# Side-chain changes in a minibinder against the bacterial ribonuclease P protein

Target, the protein component of bacterial ribonuclease P: MAASGAFTLGKEERLCSRMLIDRLFKGSGSRSLSAYPLRAVYMQIESDGQGPQVQMLVSVPKKCFKRAVKRNRVKRQVREAFRKNKQKLTERMASTTDKAVVVAFIWLDGKLYSSASVEAQVCNLLERMGERL

Starting binder, 63 residues: SDEYEKLSRQEKLIFRALLFALLYQMIMGKPVDVDAIGDMSEEEAERAVEKFKEFFEEWEKSQ

Predicted complex (target, then binder):
């Protein structure tokens, strides 16, 4: 059954899981960068090479926009910018399969911005994250 | 280096919830709704983190 296979991890997967669990309970290892109106919170984690090099989410707090339509518009802008430019980060990771990056992009302002402006800030953050890996 | 301590409590909790959720997905093979995590209030993220901690403590005992 696929579900039973999902509960059984290989030796290296268990080691990666344990290391991440320990870091999560200690609350250590996260870094952040800002390029207004965005902040990126990110962590480099151990990986077994089975998943994507970078996993991301976008957080647009309700205090920024009460209307879900605006929050979803910003999420789409950030996701598109990431998809088009993620190589700026993944190029710095190309020689290693034992690491991956998790990033949360957090929106900080109550205004909408053009897609070009959002893309510029996402690119800025991706380049700076890559330099610091 | 980075300025993690400048993050709001909500921002820290959302990121921790994301990390726990990705670990949960890896162990349990169940998809994670990252949009739902990113939309959490501080209180929702706090509850999520506490529930994940309980899950992983029990999971470790069973290994």
């Amino acid at each position: 059954m696929a579900a039973s296979g999902a509960f059984t991890l290989g030796k290296e997967e268990r080691l990666c899981s344990r290391m991440l669990i320990d870091r999560l309970f200690k609350g250590s290892g996260s870094r952040s960068l800002s390029a207004y109106p965005l902040r990126a919170v990110y962590m480099q984690i151990e990986s077994d090479g089975q998943g994507p090099q970078v996993q991301m989410l976008v957080s647009v707090p309700k205090k920024c926009f009460k209307r879900a339509v605006k929050r979803n518009r910003v999420k789409r802008q950030v996701r598109e910018a990431f998809r088009k430019n993620k190589q700026k980060l993944t190029e710095r990771m190309a020689s290693t399969t034992d690491k991956a990056v998790v990033v949360a992009f957090i929106w900080l302002d109550g205004k909408l911005y053009s897609s070009a402006s959002v893309e510029a800030q996402v690119c800025n953050l991706l380049e700076r994250m890559g330099e610091r890996l | 280096s980075d300025e993690y301590e400048k993050l709001s409590r909500q921002e820290k909790l959302i990121f921790r919830a994301l990390l726990f959720a990705l670990l949960y997905q890896m162990i349990m093979g169940k998809p994670v709704d990252v949009d739902a995590i990113g939309d959490m209030s501080e209180e929702e993220a706090e509850r999520a983190v506490e529930k994940f901690k309980e899950f992983f403590e029990e999971w470790e005992k069973s290994q």

The target site combines a β-sheet face (including Arg39, Val41, Leu57 and Val102), a helix bearing Ile21, Leu24 and Phe25, and a basic edge around Lys75. The binder meets it with three helices and an N-terminal loop. All structures and outcomes described here are computed predictions, not measurements.

## Round 1: E3D and G38I

Binder Glu3, in the N-terminal loop, makes a backbone hydrogen bond with target Ser32, and Gly38, in helix 2, makes one with target Ser59. Binding-wise, the E3D/G38I variant is predicted to be improved, and it becomes the current lead.

The binder shifts position. Asp3 hydrogen-bonds to target Ser32 and Ser34 and takes over a salt bridge with target Arg39 from binder Glu11. Ile38 rests against target Ser59, Pro61 and Ile106. This round cannot separate the two contributions.

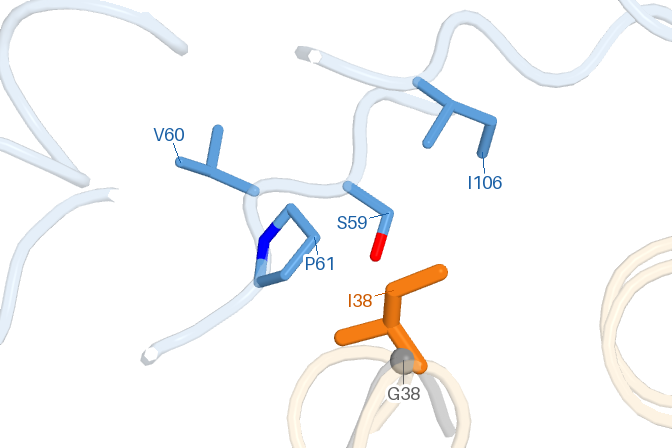
G38I near target Ser59, Pro61 and Ile106, with the earlier binder overlaid on the new pose (old side chain gray, new orange, target residues blue). Throughout, dashed lines are the polar contacts of just the one model drawn; the text follows the consensus of the predictions, so the two can differ.

## Round 2: S1D and D2E

Binder Ser1 only grazes the target, while Asp2 forms a salt bridge with target Arg31 and hydrogen-bonds to the Ser32 backbone. Variant S1D/D2E, modelled against the target, shows a loss in affinity and is set aside.

Neither new residue holds a firm contact, and binder Asp3 loses its backbone pairing with target Ser32. A loosened N-terminal loop may be responsible.

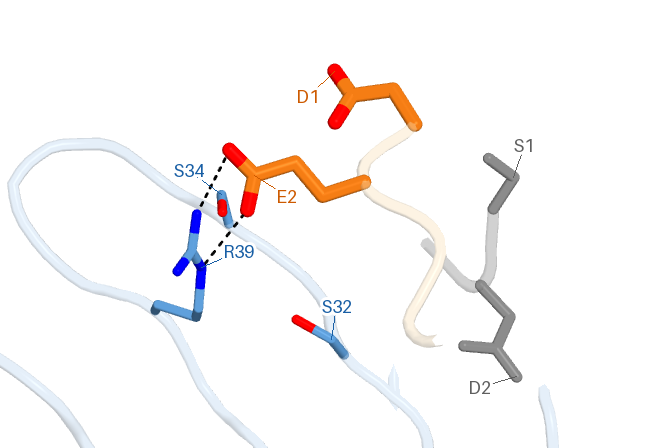
S1D and D2E near target Ser32, Ser34 and Arg39, with the earlier binder overlaid on the new pose.

## Round 3: F20E and L22E

In binder helix 1, Phe20 lies against target Leu24 and Phe25, and Leu22 against target Gln55, Met56 and Val102. The computed verdict on F20E/L22E is sharply reduced binding, so the lead is retained.

No reliable complex emerges. Placing carboxylates against largely nonpolar surfaces probably costs both packing and hydration.

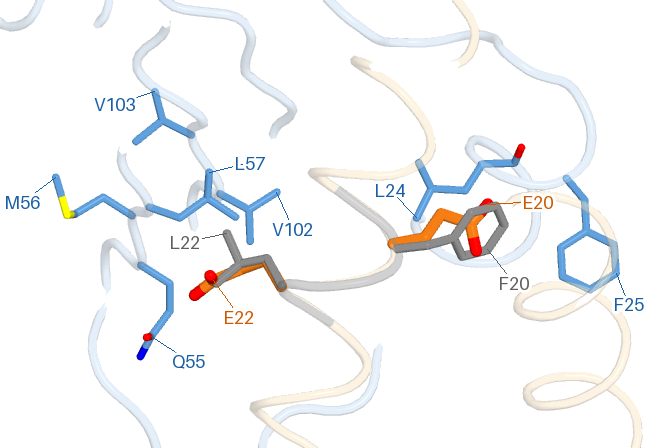
F20E and L22E, overlaid on the earlier pose, near target Leu24, Phe25, Gln55 and Val102.

## Round 4: F15D and E60L

Binder Phe15, in helix 1, contacts target Arg39, Val41 and Ile106, while Glu60, in helix 3, brushes target Arg18 and Ile21. For F15D/E60L, predicted binding is much higher, and both changes enter the current lead.

Asp15 still touches target Val41 and forms a salt bridge with Arg39, which binder Asp3 gives up. Leu60 settles against target Cys16, Ser17 and Ile21. Charge pairing and added nonpolar packing are both plausible sources of the gain, but neither change is tested alone.

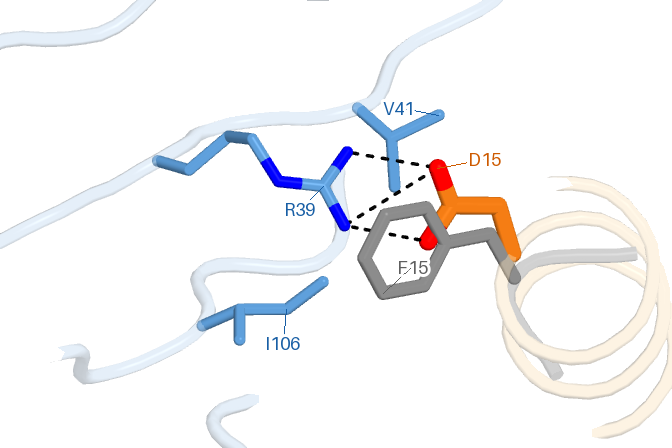
F15D beside target Arg39, Val41 and Ile106.

## Round 5: L19R and V34S

Binder Leu19, in helix 1, sits among target Leu24, Met43 and Val102. Val34, in helix 2, contacts target Leu57 and makes a backbone hydrogen bond with Ser59. As a result of L19R/V34S, expected affinity decreases steeply, and neither change is kept.

Arg19 hydrogen-bonds to the target backbone at Arg31 and Tyr42, and Ser34 bonds to target Val58 and Ser59. These bonds may not repay the burial of a charge and the loss of nonpolar surface.

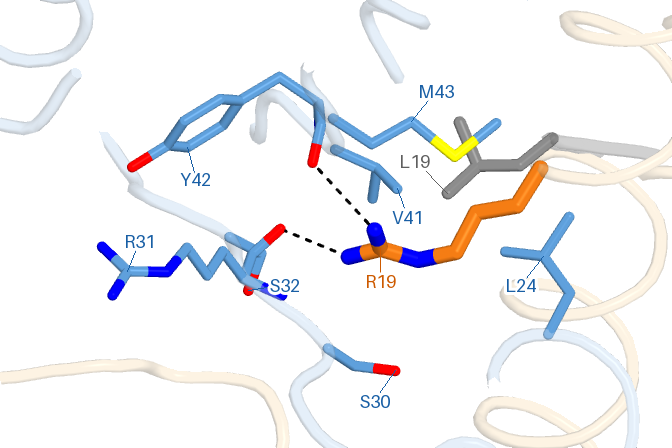
L19R among target Leu24, Arg31, Val41, Tyr42 and Met43.

## Round 6: L19D and D35Q

Binder Leu19 occupies the same nonpolar pocket, while Asp35, in helix 2, bonds to the backbone of target Val60 and pairs with Lys75. With L19D/D35Q, the binder is predicted to grip the target far worse, and the pair is discarded.

The binder cannot be placed with confidence. Aspartate is a poor match for the pocket and glutamine cannot form a salt bridge, so either could be at fault.

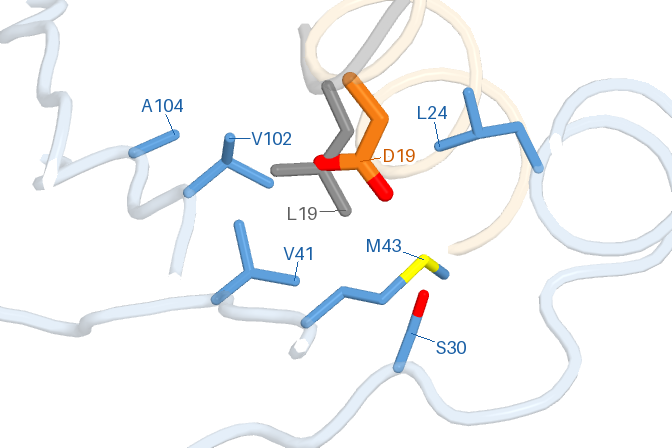
L19D, overlaid on the earlier pose, near target Leu24, Val41, Met43 and Val102.

## Round 7: R16L

Binder Arg16, in helix 1, hydrogen-bonds to the backbone of target Phe25 and lies along Lys26 and Gly27. Binding-wise, the R16L variant is severely impaired in the prediction, and Arg16 stays.

Leu16 touches only target Leu24, and binder Leu19 loses contact with target Val102. Arginine probably anchors the binder to exposed backbone at the end of the target helix, which a hydrocarbon side chain cannot do.

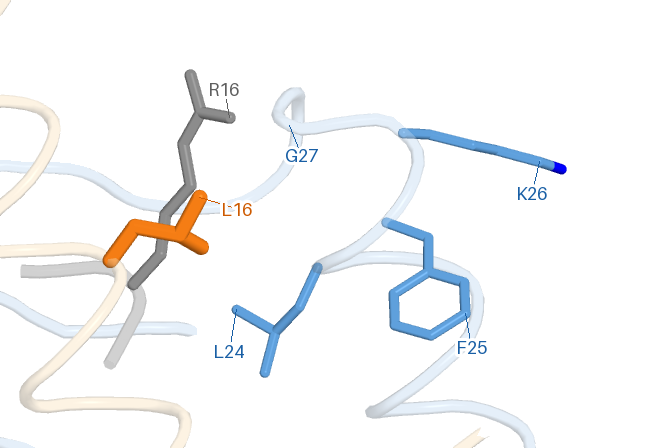
R16L beside target Leu24, Phe25, Lys26 and Gly27.

## Round 8: D2Y

In the current lead, binder Asp2 only skims target Ser32 and Leu33. Variant D2Y shows a large computed loss in affinity and is not adopted.

Tyr2 is similarly peripheral. Contacts rearrange along binder helix 1, but those at position 2 do not explain so large an effect.

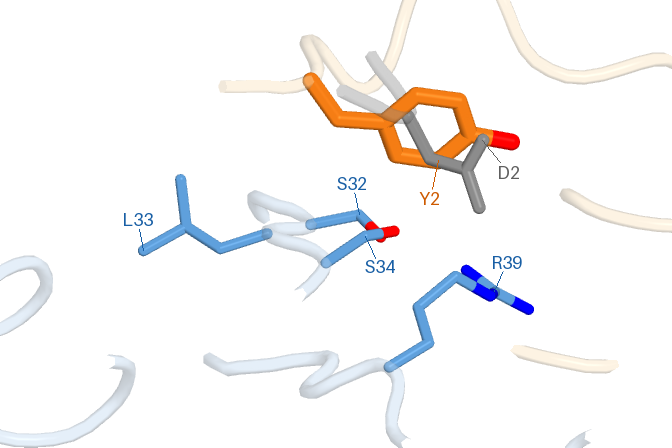
D2Y near target Ser32, Leu33, Ser34 and Arg39.

## Round 9: R16Y and L18V

Binder Arg16 holds the backbone of target Phe25, and nearby Leu18 rests on target Ala104 and Ile106. The predicted verdict on R16Y/L18V is greatly reduced binding, leaving the lead in place.

No dependable pose is found. Tyrosine probably cannot reproduce arginine's hydrogen bonding, and valine may be too short to reach the sheet.

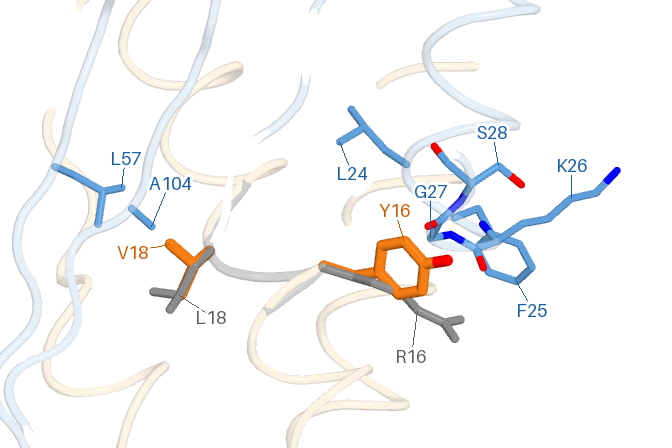
R16Y and L18V, overlaid on the earlier pose, near target Phe25, Lys26, Leu57 and Ala104.

## Round 10: L18I

This change alters only the branching of binder Leu18, which contacts target Ala104 and Ile106. For L18I, modelled binding is lower, so leucine is retained.

Ile18 makes only glancing contact with target Leu57, Ala104 and Ile106. Branching next to the backbone, as in valine, seems to fit this surface less well.

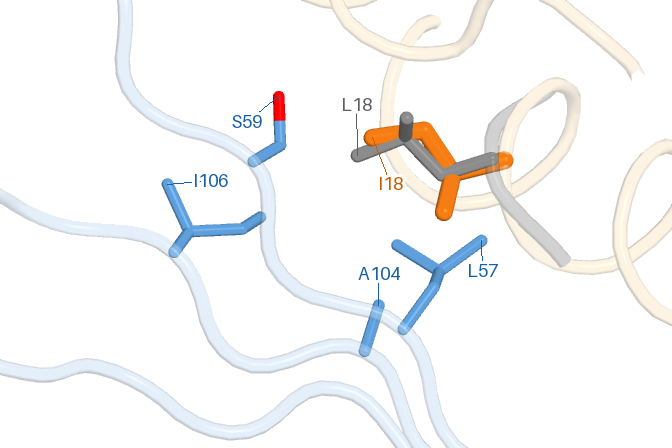
L18I facing target Leu57, Ala104 and Ile106.

## Round 11: L19T

Binder Leu19, set against target Leu24, Met43 and Val102, is now changed alone. As a result of L19T, predicted affinity decreases sharply, and the change is dropped.

The complex has no well-defined arrangement. Shorter and more polar, threonine probably leaves the pocket underfilled.

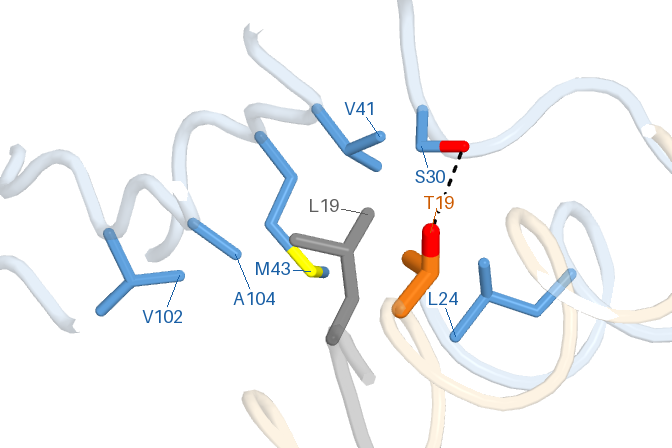
L19T among target Leu24, Val41, Met43 and Val102.

## Round 12: R16V

Valine replaces binder Arg16, which engages target Phe25, Lys26 and Gly27. With R16V, the binder is expected to grip the target much worse, and the current lead stands.

Val16 scarcely reaches the target. As with leucine, the missing backbone hydrogen bond is a likely cause.

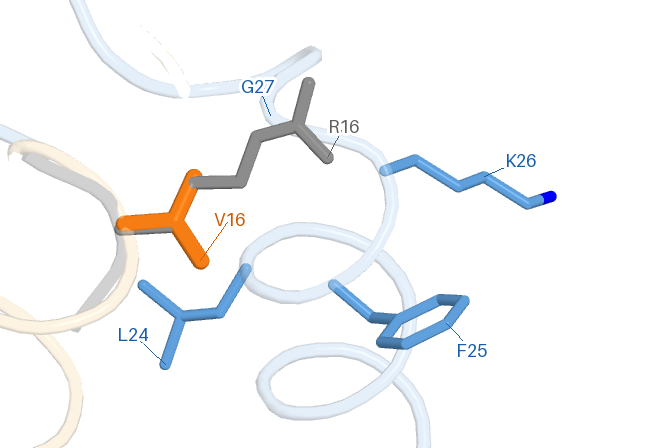
R16V beside target Leu24, Phe25, Lys26 and Gly27.

## Round 13: I38G

Binder Ile38, which contacts target Pro61 and Ile106, reverts to glycine. Binding-wise, the I38G variant is predicted to be improved, and it becomes the current lead.

Gly38 hardly touches the target, but binder Glu11 regains its salt bridge with target Arg39, and Asp3 now contacts target Leu33. Removing bulk may let the binder seat better. This suggests that E3D drove the round 1 gain, although the surrounding sequence has since changed.

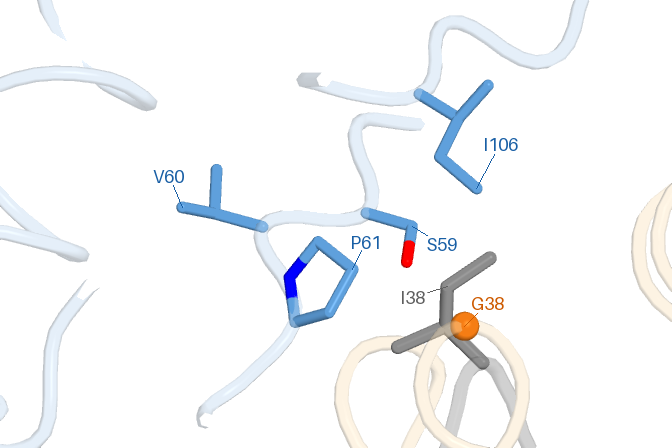
I38G near target Ser59, Val60, Pro61 and Ile106.

## Round 14: V49L

Binder Val49, in helix 3, touches target Phe25. Variant V49L shows essentially no change in computed affinity and is not carried forward.

Leu49 keeps the same contact, so the extra carbon appears to add little.

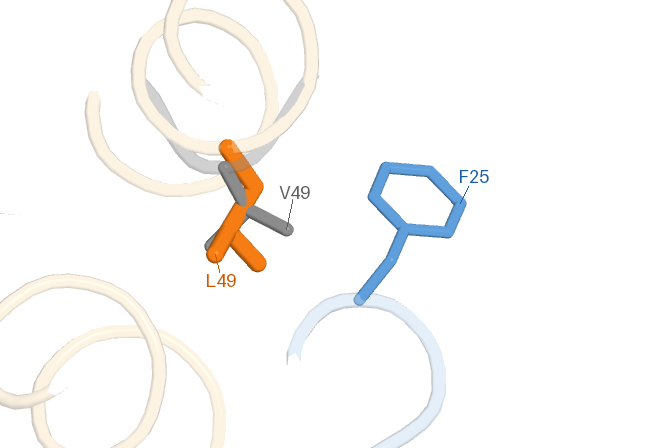
V49L beside target Phe25.

## Round 15: K53R

Binder Lys53, also in helix 3, lies across target Ile21 and Phe25. The modelled verdict on K53R is roughly unchanged binding, and lysine remains.

Arg53 keeps contact with target Phe25, though both it and binder Leu60 are now clear of target Ile21. Either long side chain seems able to cover the aromatic ring.

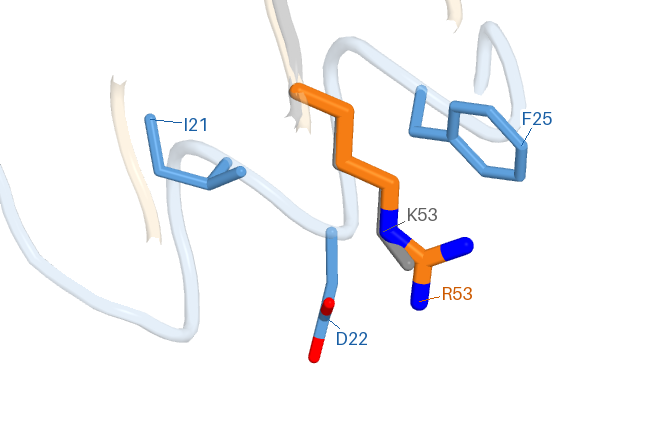
K53R near target Ile21, Asp22 and Phe25.

## Round 16: L19M and D39N

Binder Leu19 now contacts target Leu24, Val41 and Val102. Asp39, in helix 2, lies by target Pro61 and hydrogen-bonds to the backbone of Lys62 and Lys63. For L19M/D39N, predicted binding is lower, and neither change is kept.

Met19 preserves the pocket contacts and adds target Met43, while Asn39 engages only target Lys63. Lost charge beside the lysines or methionine's flexibility could explain the decline.

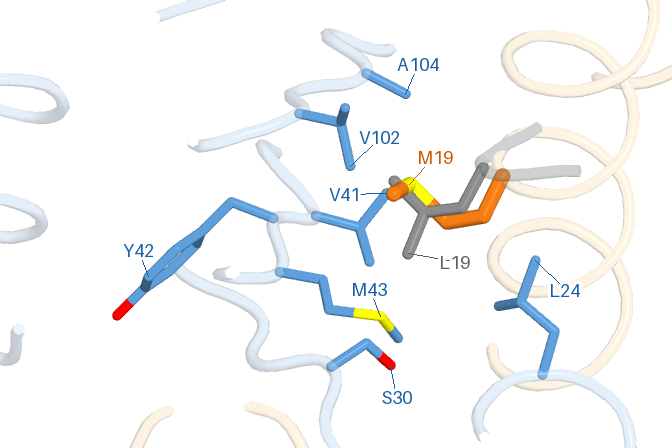
L19M among target Leu24, Val41, Met43 and Val102.

## The final design

The best design is the round 13 lead, carrying E3D, F15D and E60L, with Gly38 restored. It is predicted to bind far better than the starting binder, through a confidently modelled interface.

Final sequence: SDDYEKLSRQEKLIDRALLFALLYQMIMGKPVDVDAIGDMSEEEAERAVEKFKEFFEEWLKSQ

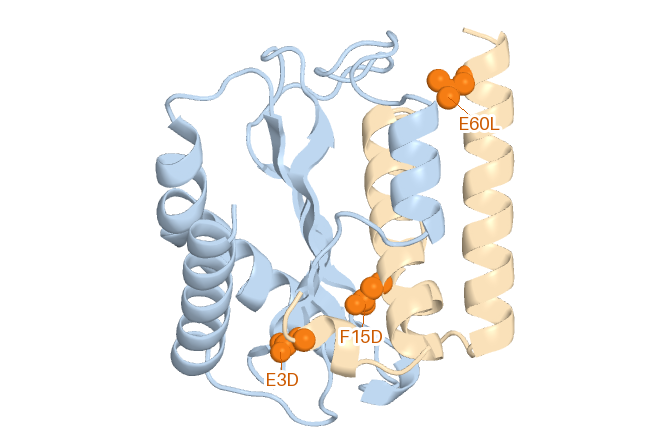
The final complex, with the target pale blue, the binder pale orange and side chains that differ from the start as orange spheres.

## What the target wants

The predictions favor a nonpolar core on binder helix 1: Leu18 on target Ala104 and Ile106, Leu19 among target Leu24, Val41 and Val102, and Phe20 and Leu22 alongside. Beside this core, they favor binder Arg16 bonded to the target backbone at Phe25.

Around the rim, the best-predicted design uses acidic side chains. Binder Glu11 and Asp15 meet target Arg39, Asp35 meets target Arg71 and Lys75, Asp39 meets the target's Lys62–Lys63 backbone, and Asp3 lies along target Ser32 to Ser34. Binder Leu60 adds packing near target Ile21. The evidence for these rim positions comes from paired changes or contacts alone. Binder positions 49 and 53 tolerate conservative swaps.

The predictions disfavor charged or small polar residues in the core, β-branching at binder position 18, hydrophobic replacements for Arg16, isoleucine's bulk at 38 and, for unclear reasons, tyrosine at 2.